Q: What is the target, and where does the binder sit?

A: It is a cupin 2 conserved barrel domain-containing protein from Actinomycetes. The site consists mainly of strands and neighboring loops, and the design facing it is a helical, 82-residue minibinder. Every structure and binding outcome here is a computer prediction, not a measurement.

Q: Here is the target sequence: MDKKSLTAAARQQLKLAASATSGRSSQTLYGGHTHSLRQTLIALTAGQSLAEHETHGEATLQVLTGTLILICGTNEWKGSPGDLLVIPSARHSVKAIDDAVFLLTVAK

And here is the starting binder, our working design: SRRAREFVERIREVHEKLKAGDEQAAKDFHGDPKNFKRLEKLFGGDWEAVALFDERANTVDPERFEELIEDLEDIIERMEHQ

Computed backbone of the complex, before any changes:
């Protein structure tokens, strides 16, 4: 049985993101070649973003720390800790308003 | 997607050097911003690919480097089955 503290992992990833030149850090929490599900913890320092792209398959974004905005066309969805955002299939991007950590879940 | 596979082959070359004890090859690969830019372009900005690169490209552990290769190949396969 494998158990991970999302709270502790989020704190660690923010520290790593703060010292990274990119302002980003990530940790795969679940997934791999033999799995249909991937869950990735992503930390972004304030103002950092992930580029616009199109998702193939179903995906969600759960905000663990800080605040962010999910952007799709002219639509914006603000996320705060505890929020779950359903990622649209259309092209989308995300920007951290302050230092933020979220859990990205993707079904293959 | 052919070019994405070619990029992964370059990563395999770094992996072979790392398995042979050349930890600096892995550090040089990650430290070159051209490699991140190339990955982002070839994978269409895919957040999983960016996250995997951020997580694993700076490692000197051959097993974690191999996991990067496997996961990038999975992403390429999904892109090709559109």
């Amino acid at each position: 049985m494998d158990k991970k503290s999302l709270t502790a992992a989020a704190r660690q990833q923010l520290k790593l993101a703060a010292s990274a030149t990119s302002g980003r850090s990530s940790q795969t929490l679940y997934g791999g070649h033999t799995h249909s599900l991937r869950q990735t913890l992503i930390a972004l320092t304030a103002g950092q973003s992930l580029a616009e792209h199109e998702t193939h398959g179903e995906a969600t974004l759960q905000v663990l720390t800080g605040t962010l905005i999910l952007i799709c066309g002219t639509n914006e969805w603000k996320g705060s800790p505890g929020d779950l955002l359903v990622i649209p299939s259309a092209r989308h991007s995300v920007k951290a308003i302050d230092d933020a950590v979220f859990l990205l879940t993707v079904a293959k | 997607s052919r070019r994405a596979r070619e990029f992964v082959e370059r990563i395999r070359e770094v992996h072979e050097k790392l398995k042979a004890g050349d930890e600096q090859a892995a550090k040089d690969f990650h430290g070159d911003p051209k490699n991140f830019k190339r990955l982002e372009k070839l994978f269409g900005g895919d957040w999983e690919a960016v996250a995997l690169f951020d997580e694993r490209a700076n490692t000197v552990d051959p097993e974690r480097f191999e996991e990067l290769i496997e996961d990038l190949e999975d992403i390429i396969e999904r892109m090709e089955h559109q």

What happens on mutating the binder's glutamate 48 to leucine and aspartate 71 to arginine?

A: Predicted affinity falls. Both original residues form salt bridges with target Arg38, and the mutant cannot be placed reliably. Removing these acids and adding a positive charge probably makes a poor match for that arginine.

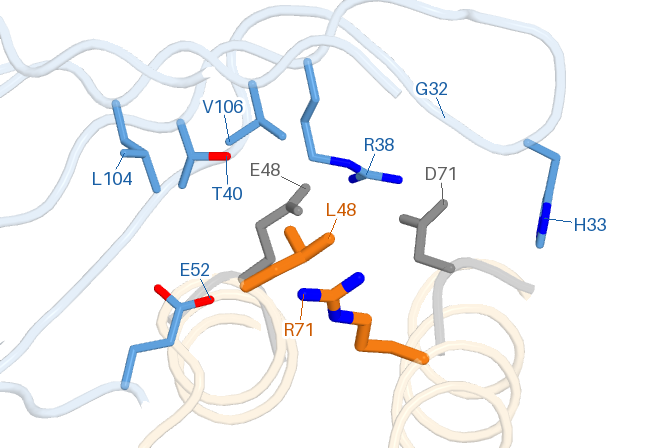
Glutamate 48 to leucine and aspartate 71 to arginine near target His33, Arg38 and Val106, with old side chains gray, new ones orange and target residues blue. Here and below, any dashes link polar atoms that lie close in one sampled model; the discussion ignores those that don't recur across predictions.

Q: What about leucine 52 to methionine with aspartate 74 to isoleucine?

A: This is a poorer predicted binder, with an uncertain position. Leu52 only grazes the target, while Asp74 hydrogen-bonds to target His33. Isoleucine's side chain cannot make that bond, though either mutation could be responsible.

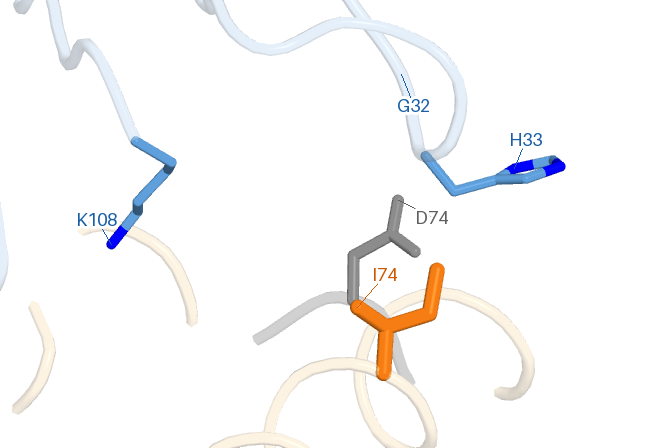
Aspartate 74 to isoleucine beside target Gly32, His33 and Lys108.

Q: And tryptophan 47 to histidine with glutamate 55 to histidine?

A: Predicted affinity falls sharply, and no dependable complex emerges. Trp47 nestles among target Leu50, His53, His92, Val94 and Leu104, while Glu55 hydrogen-bonds to target Thr28. Histidine probably fills the pocket less well, and may not reproduce glutamate's bonds.

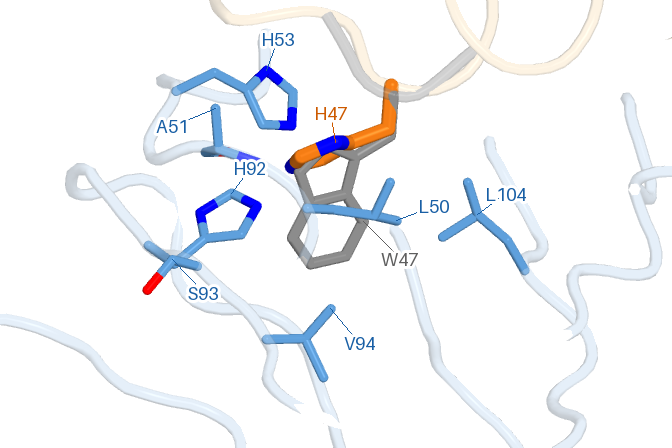
Tryptophan 47 to histidine, overlaid on the working design's pose, among target Leu50, His53, His92 and Val94.

Q: How about phenylalanine 36 to lysine with arginine 78 to glutamate?

A: The pair is computed to be very unfavorable. Phe36 lies against target Arg24, and Arg78 against target Lys108. The mutant's placement is unresolved, but repulsion between the new lysine and Arg24 might outweigh any attraction gained at Lys108.

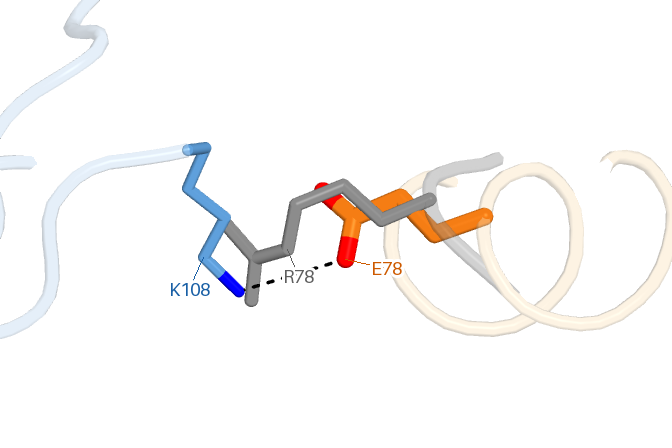
Arginine 78 to glutamate beside target Lys108.

Q: What does aspartate 54 to glutamine do?

A: It makes a poorer predicted binder. Aspartate forms a salt bridge with target Arg24, whereas glutamine hydrogen-bonds to that residue's backbone and to target Ser22. These neutral bonds apparently do not make up for the charge pair.

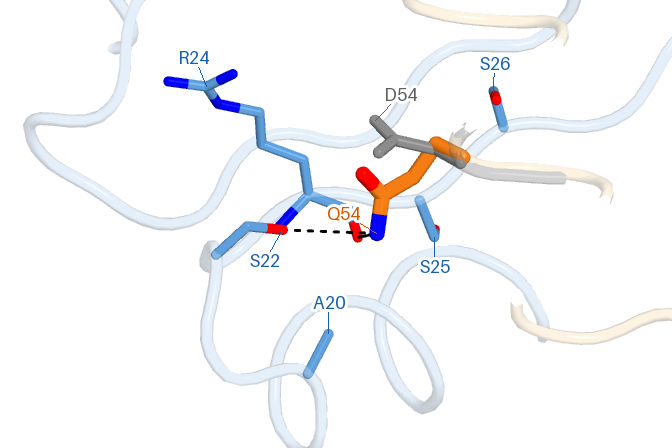
Aspartate 54 to glutamine near target Ser22, Arg24 and Ser25.

Q: And lysine 41 to glutamate with threonine 59 to valine?

A: Predicted affinity rises, and this becomes the working design. Neither position touches the target consistently, before or after. Elsewhere, binder Ala51 gains a backbone hydrogen bond to target Ser26, and binder Asp54 loses its packing against target Arg24. The contacts offer no clear explanation.

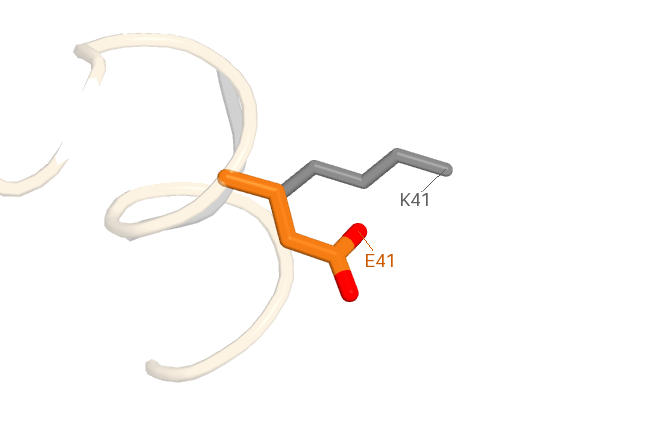
Lysine 41 to glutamate, with no target residue close enough to draw.

Q: What about glutamate 55 to threonine with arginine 78 to glutamine?

A: The mutant is a much poorer predicted binder, lacking a trustworthy placement. Glu55 lies along target Ser26 to Thr28, and threonine may be too short to keep its hydrogen bonds. Disturbing Arg78's contact with target Lys108 could also contribute.

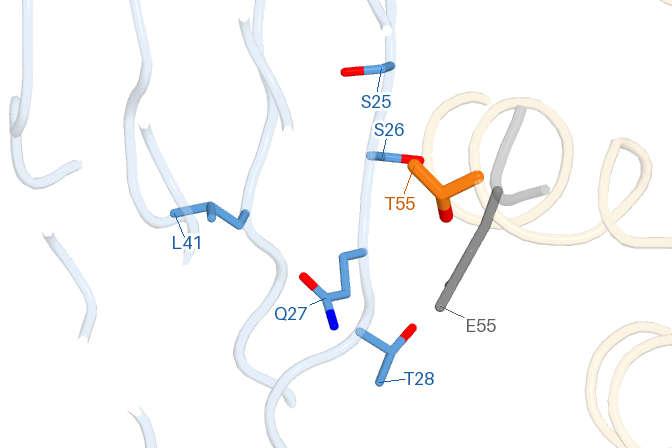
Glutamate 55 to threonine, overlaid on the working design's pose, beside target Ser26, Gln27 and Thr28.

Q: How does phenylalanine 36 to glutamate fare with glutamate 48 to tryptophan?

A: Predicted affinity drops steeply, leaving the arrangement uncertain. The ring against target Arg24 disappears, as does the acid paired with target Arg38. Tryptophan may also be too bulky beside target Val106, but these effects cannot be separated.

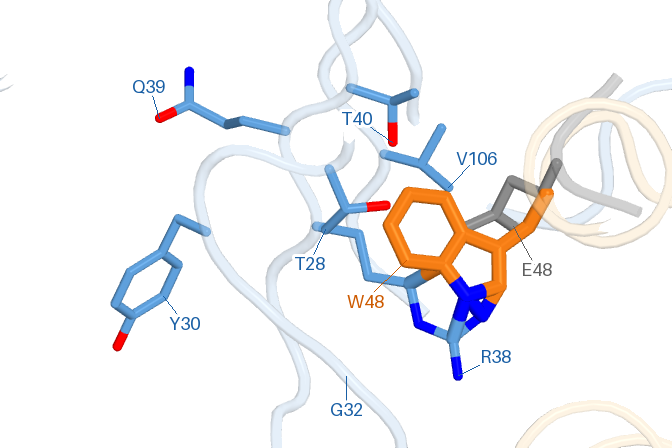
Glutamate 48 to tryptophan near target Arg38, Thr40 and Val106.

Q: And glutamate 48 to aspartate with aspartate 71 to glutamate?

A: That swap is computed to be strongly unfavorable, with no reliable binding mode. Both original acids pair with target Arg38. Since their charges are preserved, side-chain length probably matters at one or both positions.

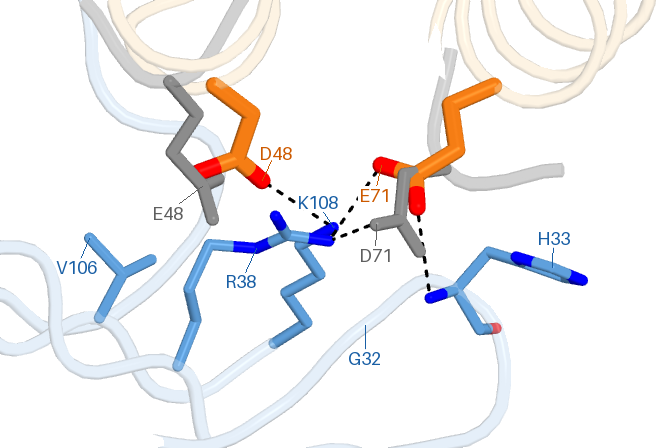
Glutamate 48 to aspartate and aspartate 71 to glutamate around target His33, Arg38 and Val106.

Q: What follows from glycine 44 to glutamine with aspartate 54 to glycine?

A: A far poorer predicted binder results, and its position is unclear. Gly44 sits in a loop that just brushes the target. Replacing Asp54 removes the salt bridge to target Arg24, and flexible glycine may loosen the helix, although the loop mutation could share the blame.

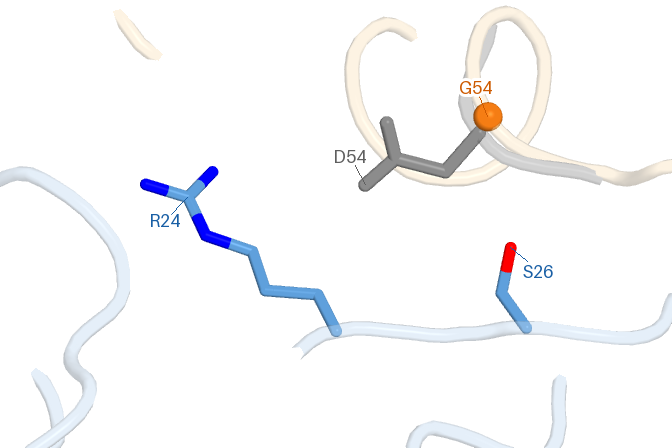
Aspartate 54 to glycine beside target Arg24 and Ser26.

Q: What about alanine 51 to leucine alone?

A: Predicted affinity falls a long way. Alanine's methyl group rests against target Ile42, while the mutant finds no convincing fit. The helix probably lies too close to the target here to accommodate leucine.

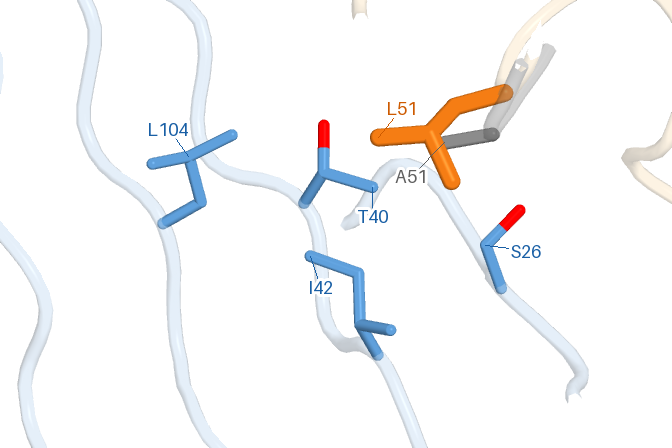
Alanine 51 to leucine near target Ser26, Thr40, Ile42 and Leu104.

Q: And leucine 39 to phenylalanine?

A: This is a better predicted binder, so the mutation joins the working design. Neither side chain makes lasting target contact. Binder Asp54 now packs against target Arg24 and Ser25, and target His53 hydrogen-bonds to binder Gly45's backbone instead of Trp47. Binder Phe36 leaves target Arg24, and binder Ala51 loses its hydrogen bond. The benefit may be indirect, through altered packing within the binder.

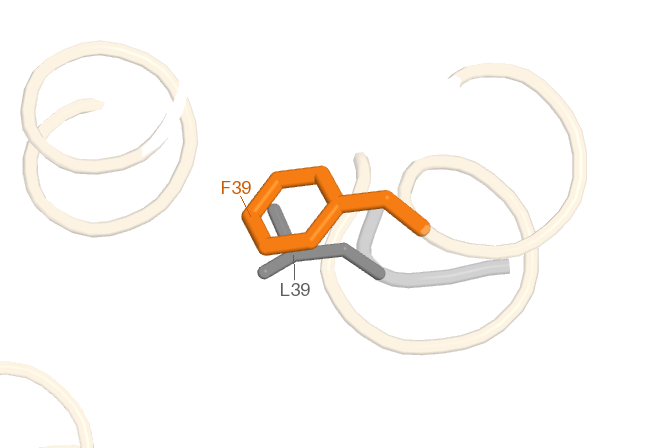
Leucine 39 to phenylalanine, with no target residue near enough to show.

Q: How about tryptophan 47 to phenylalanine with aspartate 54 to tyrosine?

A: Together they are computed to be unfavorable. Phe47 still touches target Leu50, His53 and Leu104 and finds new neighbors, but loses target His92, Ser93 and Val94 and the hydrogen bond to target Ala51's backbone. Tyr54 trades the salt bridge with target Arg24 for a hydrogen bond. Either loss could outweigh the new contacts.

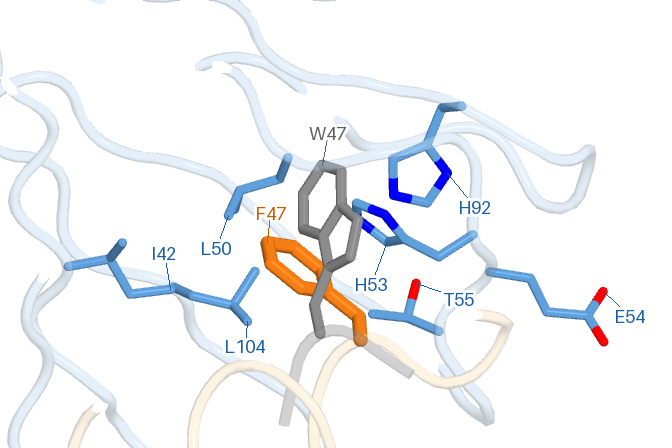
Tryptophan 47 to phenylalanine among target Ile42, Leu50, His53 and Leu104.

Q: What happens with glycine 44 to lysine and leucine 52 to glutamine?

A: Predicted affinity rises, and both are carried forward. Gln52 packs against target Arg38, which leucine hardly reaches, while Lys44 only skims the target. Binder Pro33 also gains contact with target Thr21. A polar amide may suit the arginine better, but neither mutation can be credited alone.

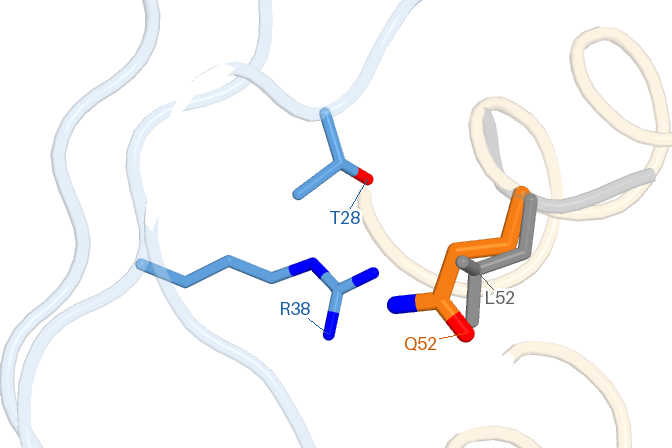
Leucine 52 to glutamine beside target Thr28 and Arg38.

Q: And alanine 51 to glycine?

A: It is computed to be highly unfavorable. The contact with target Ile42 vanishes, and binder Pro33 and Phe36 lose their hold on the target loop around Thr21, although binder Glu48 regains a salt bridge with target Arg38. Taken with the leucine mutant, this suggests a space sized for a methyl group.

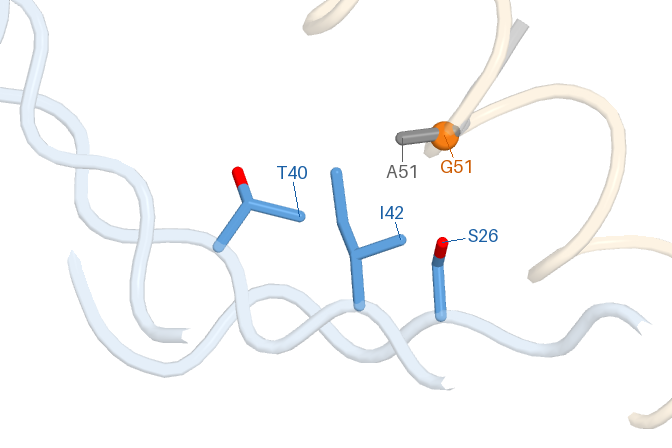
Alanine 51 to glycine near target Ser26, Thr40 and Ile42.

Q: What does lysine 44 to tyrosine do?

A: Predicted affinity falls sharply. Both side chains make only glancing contact near target Glu52, and binder Asp54 loses its packing against target Ser25. Such small contact changes do not explain so large an effect.

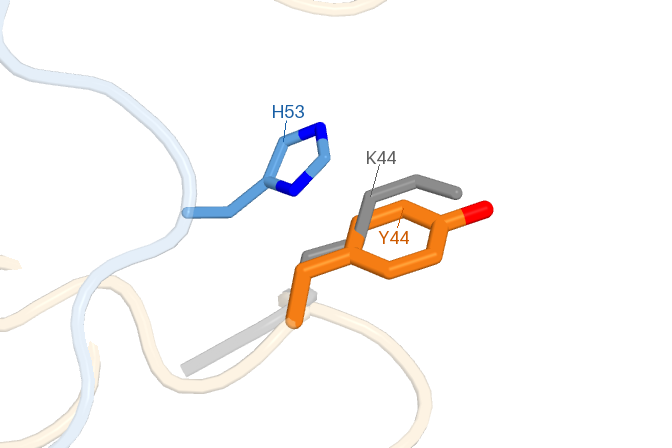
Lysine 44 to tyrosine beside target His53.

Q: And phenylalanine 36 to histidine with glutamate 40 to aspartate?

A: The mutant is a poorer predicted binder. His36 hydrogen-bonds to target Arg24 in place of phenylalanine's packing against target Thr21 and Ser22. Asp40 loses glutamate's salt bridge to Arg24, probably because it is shorter. Either change may account for the decline.

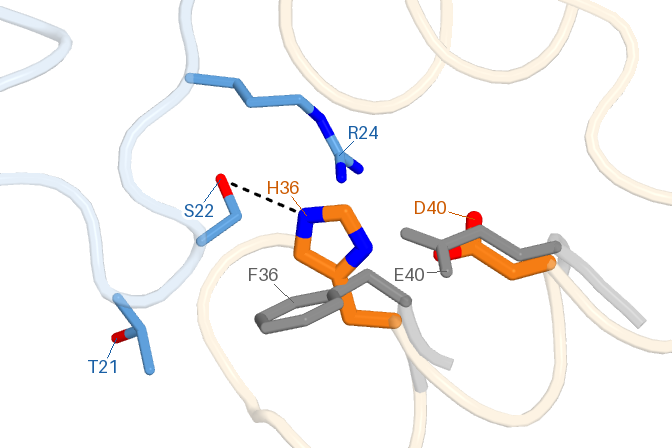
Phenylalanine 36 to histidine and glutamate 40 to aspartate near target Thr21, Ser22 and Arg24.

Q: Which design comes out best overall?

A: It carries leucine 39 to phenylalanine, lysine 41 to glutamate, glycine 44 to lysine, leucine 52 to glutamine and threonine 59 to valine. It is a far better predicted binder than the start, with a confidently modelled interface.

Its sequence is: SRRAREFVERIREVHEKLKAGDEQAAKDFHGDPKNFKRFEELFKGDWEAVAQFDERANVVDPERFEELIEDLEDIIERMEHQ

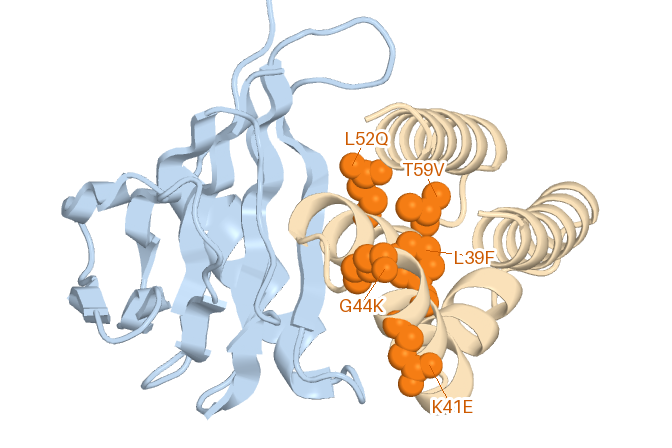
The whole final complex, with the target pale blue, the binder pale orange and side chains that differ from the start as orange spheres.

Q: So what does this target want from a binder?

A: The predictions favor a helix presenting a large aromatic, Trp47, to the pocket around target Leu50, His92 and Val94, and a small Ala51 to target Ile42. They also favor well-placed acids: binder Glu40 and Asp54 at target Arg24, Glu55 at target Thr28, Asp71 at target Arg38, and Asp74 at target His33. Around these, binder Phe36 covers target Thr21 and Ser22, Glu48 meets target Val106, and Gln52 meets target Arg38. Among these contacts, the evidence is cleanest for Ala51 and Asp54, since the others change only in pairs.

The predictions argue against enlarging or shrinking Ala51, neutralizing Asp54, or replacing Lys44 with tyrosine, and less directly against shrinking Trp47, making position 36 polar, or altering the other acids' charge or reach. They favor keeping the central side chains intact and seeking gains at the interface's edge or away from it, as with Phe39.